The starting design is a 71-residue minibinder that lays two helices against SoxS, a regulatory protein of Escherichia coli.

Target: SHQKIIQDLIAWIDEHIDQPLNIDVVAKKSGYSKWYLQRMFRTVTHQTLGDYIRQRRLLLAAVELRTTERPIFDIAMDLGYVSQQTFSRVFRRQFDRTPSDYRHRL

Starting binder: MSADERRKRAARRRYLRELRAAMLDLMRRAQSAMRRHGPGTPGFKRELAAVKRRTIRVALRALDRYLERLA

The binder's first helix runs across the target's Q7, I10, D14, Y52 and R56, while the second covers its L59, V63, R66 and F95. Both reach a target loop at H46. Each step makes swaps in the baseline, the best binder so far. All structures and effects on binding are computed, not measured, and may be mistaken.

## Step 1: Position 34

Binder M34, on the first helix, grazes target H46. What does M34→Q do?

Predicted affinity rises, and Q34 joins the baseline. Glutamine also only grazes H46, so local contacts don't explain the gain, though packing shifts elsewhere.

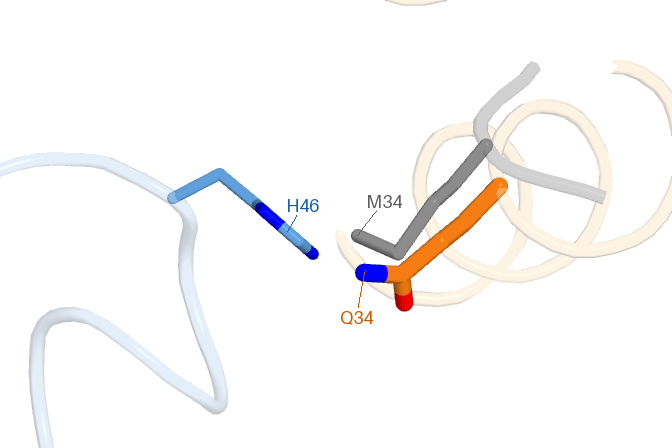
M34→Q beside target H46, with the old side chain gray, the new one orange and target residues blue. These views use one predicted model apiece and draw its polar contacts as dashes; a bond that most other predictions lack is treated as absent in the text.

## Step 2: Positions 12 and 23

On the first helix, R12 forms a salt bridge with target E15, and M23 nestles among target I10, T45, Q47 and Y52. What follows from R12→L with M23→Q?

A large rise in predicted affinity carries both forward. L12 has no lasting contact, while Q23 still meets I10 and Y52 and hydrogen-bonds to Q47. Glutamine may suit this partly polar site, though neither swap is tested alone.

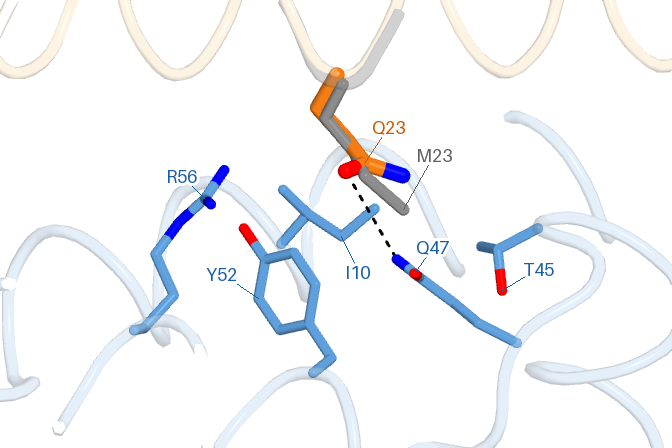
M23→Q among target I10, T45, Q47, Y52 and R56.

## Step 3: Positions 30, 44 and 60

Binder A30 and F44 meet target H46 from different helices, and L60 rests on target F95. How do A30→Q, F44→L and L60→H fare?

Predicted affinity falls sharply, so the baseline stands. Q30 hydrogen-bonds to the target's T45 backbone and H60 stays on F95, but binder residues 44, 48 and 52 all let go of H46. Disturbing that loop probably costs more than new bonds repay.

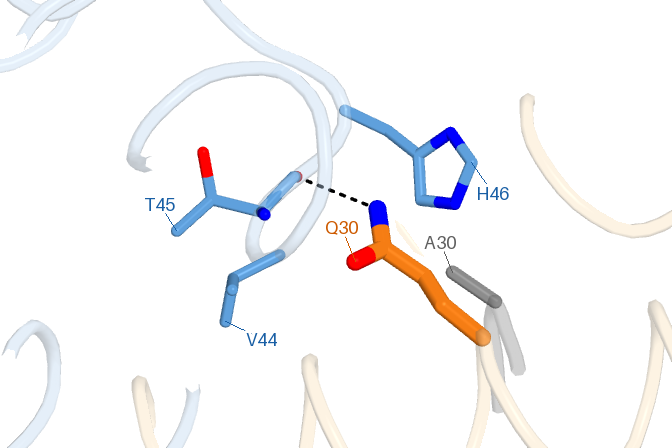
A30→Q beside target V44, T45 and H46.

## Step 4: Positions 19, 23 and 31

Binder L19 lies against target R56 and L59, Q23 meets target I10, Q47 and Y52, and Q31 has no regular partner. What about L19→Y, Q23→V and Q31→F?

The set is dropped after a steep fall in predicted affinity. No reliable bound arrangement emerges, so crowding by tyrosine and lost polarity at 23 are only guesses.

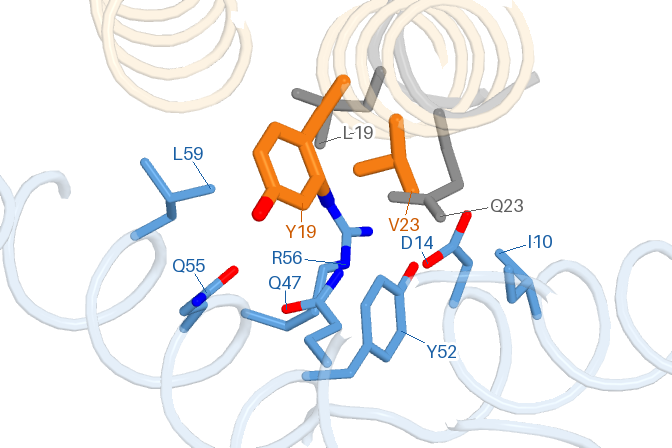
Q23→V and L19→Y with target I10, D14, Q47, Y52, Q55, R56 and L59.

## Step 5: Positions 12, 44 and 56

Binder L12 sits free, while on the second helix F44 touches target H46 and I56 touches target Q94. Where do L12→R, F44→Y and I56→W lead?

Predicted affinity rises, and all three are kept. R12 hydrogen-bonds to the target's E15 backbone, and Y44 adds a hydrogen bond to H46. W56 spreads over target L59, Q94 and F95 and bonds to the Q94 backbone. Rings that both pack and hydrogen-bond plausibly help, though the credit cannot be divided.

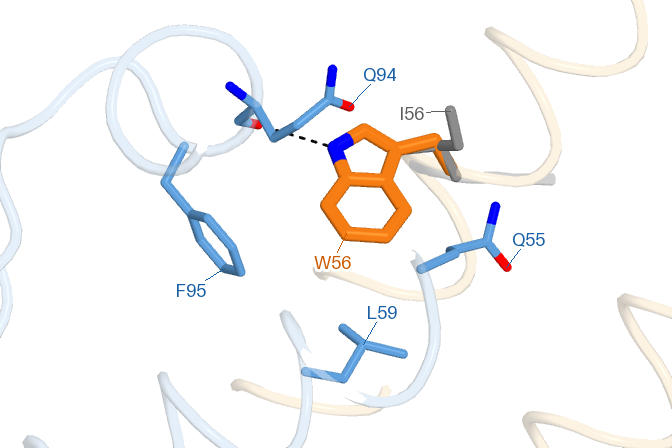
I56→W among target Q55, L59, Q94 and F95.

## Step 6: Position 66

Near the end of the second helix, Y66 leans on target V63. What happens with Y66→E?

This one swap brings a large fall in predicted affinity, and Y66 stays. The binder can no longer be placed with confidence. A charged carboxylate is probably a poor substitute for a ring covering a hydrophobic valine.

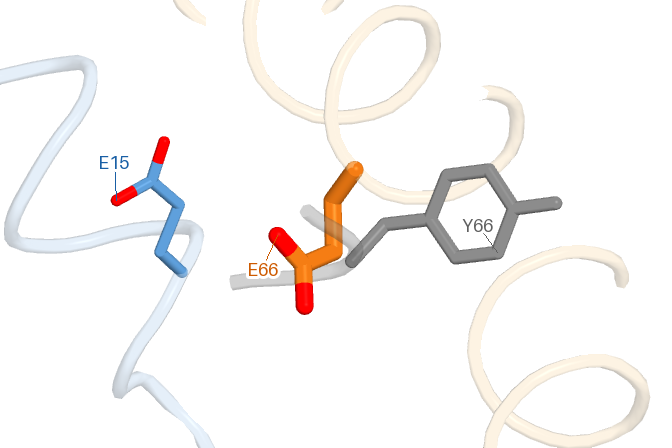
Y66→E with target E15, the old binder laid onto the new pose.

## Step 7: Positions 12, 24 and 30

Binder R12 bonds to the target's E15 backbone, while L24 and A30 touch target Q7 and H46. Which way do R12→K, L24→Y and A30→N move things?

Predicted affinity falls, and none is kept. K12 skims target D18, Y24 remains on Q7, and N30 bonds to the target's T45 backbone. Binder Y44 and L48 stop packing against H46, hinting that a larger residue at 30 unsettles the loop contacts.

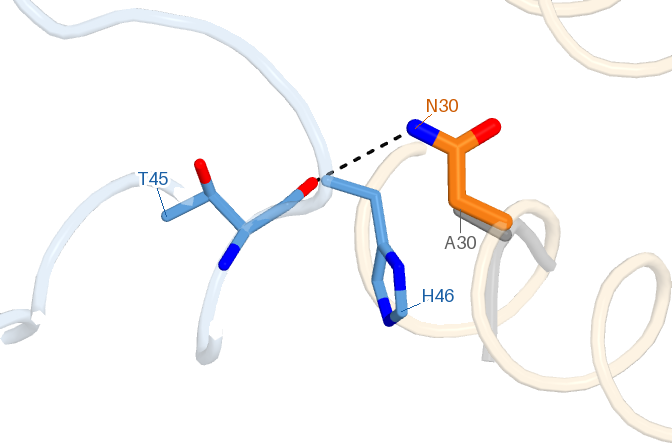
A30→N beside target T45 and H46.

## Step 8: Positions 27, 30 and 60

Binder M27, A30 and L60 rest on target T45, H46 and F95, respectively. What comes of M27→L, A30→H and L60→T?

The baseline holds, because predicted affinity falls. H30 hydrogen-bonds to H46 and T60 keeps F95, but L27 makes only glancing contacts, and binder Q23 loses target Q47 and Y52. The first helix may sit less snugly.

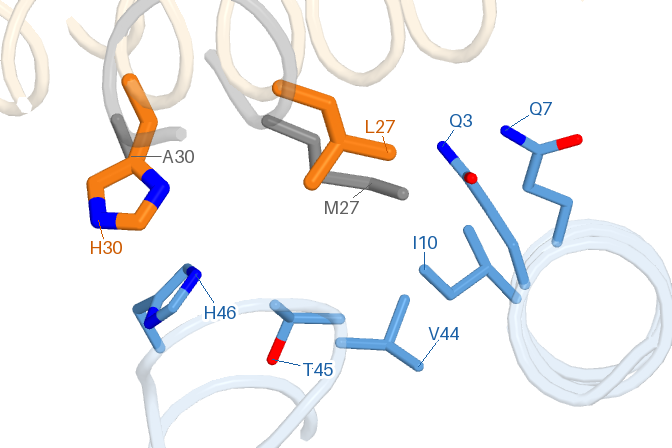
M27→L and A30→H with target Q3, Q7, I10, V44, T45 and H46.

## Step 9: Positions 27, 52 and 63

Binder M27 touches target T45, K52 hydrogen-bonds to the target's H46 backbone, and L63 meets target F95. How does the design take M27→I, K52→S and L63→Y?

Predicted affinity falls a long way, and the swaps are discarded. With no trustworthy pose, the cause is uncertain: serine may be too short to reach the loop, or tyrosine too bulky beside F95.

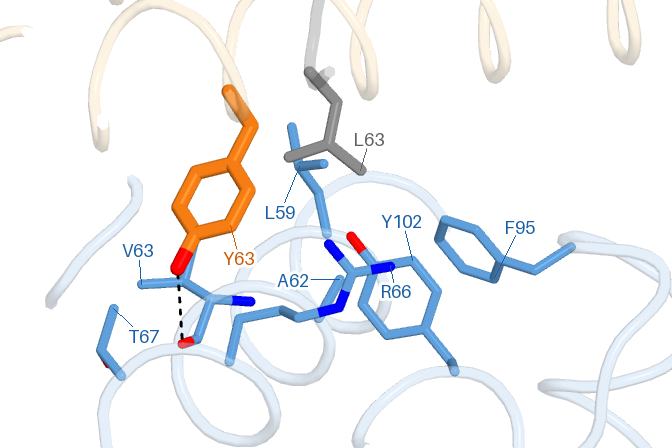
L63→Y with target L59, A62, V63, R66, T67, F95 and Y102.

## Step 10: Positions 16, 24 and 67

Binder L16 brushes target D14 and E15, L24 meets target Q7, and L67 covers target V63 and R66. What should we expect of L16→R, L24→S and L67→Y?

The leucines stay, as predicted affinity falls. R16 forms a salt bridge with E15, and Y67 hydrogen-bonds to the target's Y102 and A62 backbone. However, binder residues 19, 23 and 24 each lose some packing, which may outweigh those bonds.

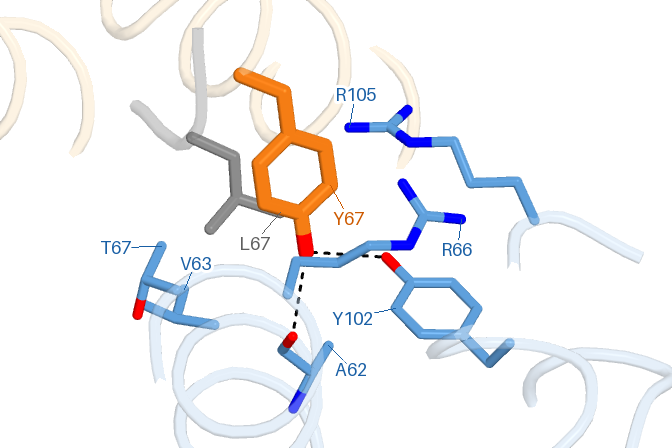
L67→Y among target A62, V63, R66, T67, Y102 and R105.

## Step 11: Positions 20 and 59

Binder R20 skims target Q7 and A11, and binder A59 just reaches target L59. What is the effect of R20→S with A59→L?

Predicted affinity is about level, leaving the baseline in place. S20 has no steady partner, while the new leucine presses on target Q55 and L59. Binder L19 loses target L59, so gains and losses may cancel.

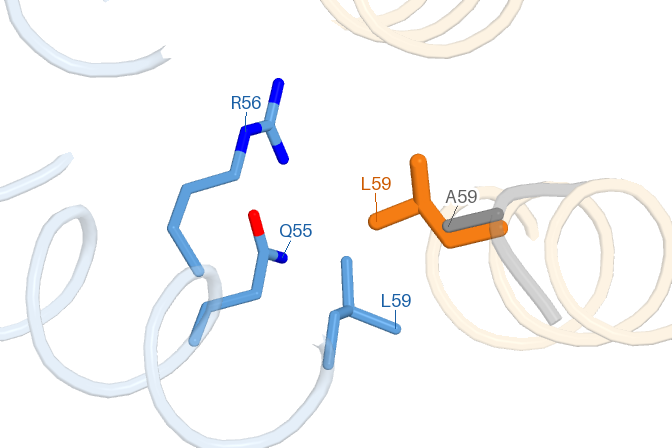
Binder A59→L beside target Q55, R56 and L59.

## Step 12: Positions 31, 51 and 64

Binder Q31 now hydrogen-bonds to target H46, V51 has no lasting contact, and D64 grazes target Y102. What do Q31→D, V51→L and D64→R bring?

Little changes in predicted affinity, and none is adopted. D31 keeps the bond to H46, and neither L51 nor R64 settles on the target, which likely explains the tolerance.

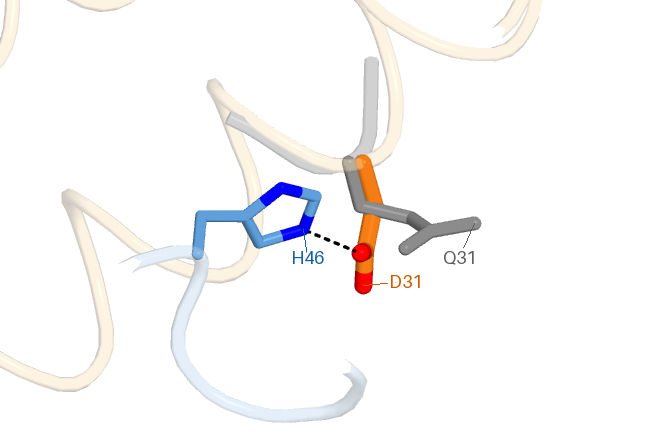
Q31→D beside target H46.

## Step 13: Position 31

With binder Q31 bonded to target H46, how does Q31→S fare alone?

Predicted affinity hardly moves, and Q31 remains. Serine also bonds to H46, suggesting that several polar side chains can serve here.

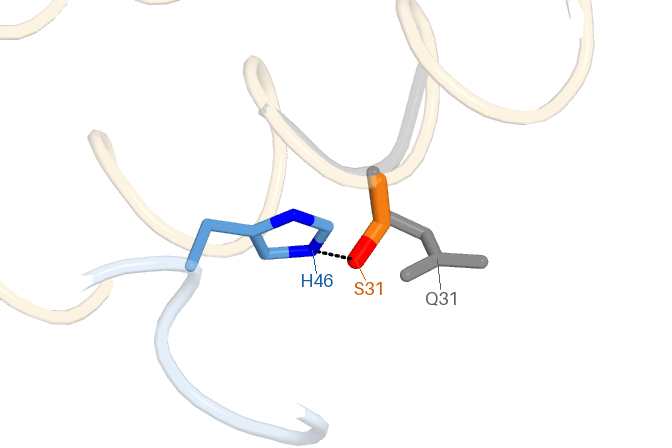
Q31→S beside target H46.

## Step 14: Position 24

Binder L24 lies against target Q7. What does L24→N do?

The baseline is retained, with predicted affinity essentially unchanged. N24 only brushes Q7, but binder M27 now packs there, perhaps compensating. Binder Q23 and Q31 lose their hydrogen bonds to the target, so neither bond appears essential.

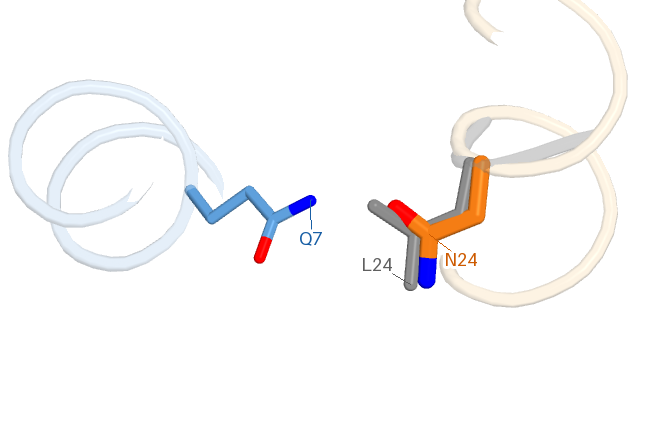
L24→N beside target Q7.

## Step 15: Positions 26 and 44

Binder L26 lightly touches target T45 and Q47, while Y44 both packs against and bonds to target H46. What results from L26→H with Y44→T?

Predicted affinity falls slightly, and the pair is set aside. H26 bonds to the T45 backbone, but T44 loses H46, as do binder Q31 and K52. New hydrogen bonds, including one from binder Q34 to H46, may soften the loss.

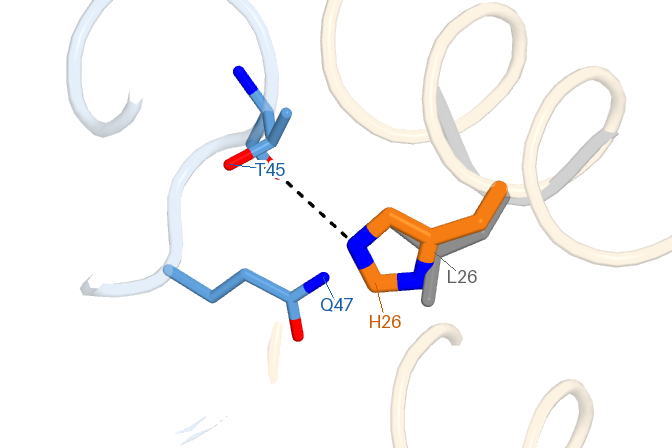
L26→H beside target T45 and Q47.

## What SoxS wants from a binder

The best design comes from step 5. It carries M23→Q, M34→Q, F44→Y and I56→W, and its predicted affinity is far above the start's, with a confidently modelled interface.

Final binder: MSADERRKRAARRRYLRELRAAQLDLMRRAQSAQRRHGPGTPGYKRELAAVKRRTWRVALRALDRYLERLA

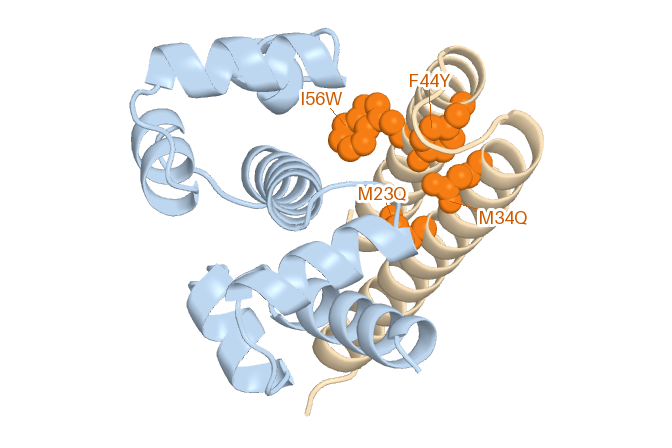
The final complex, with the target pale blue, the binder pale orange and side chains that differ from the start as orange spheres.

On the binder's second helix, the predictions favor hydrophobic cover for target L59, V63 and F95, supplied by W56, L60, L63, Y66 and L67. The clearest warning is against glutamate at 66. On the first helix, they favor L19 and M27 packing on either side of a glutamine at 23.

Around target H46, they favor a small A30, an aromatic Y44, a hydrophobic L48 and a long K52 that reaches the backbone. Most of these preferences are inferred from grouped swaps. Binder position 31 accepts several polar residues, and 24 tolerates asparagine.

The predictions discourage enlarging binder residue 30, since every set that does so loses ground, and trading established packing for extra hydrogen bonds or salt bridges.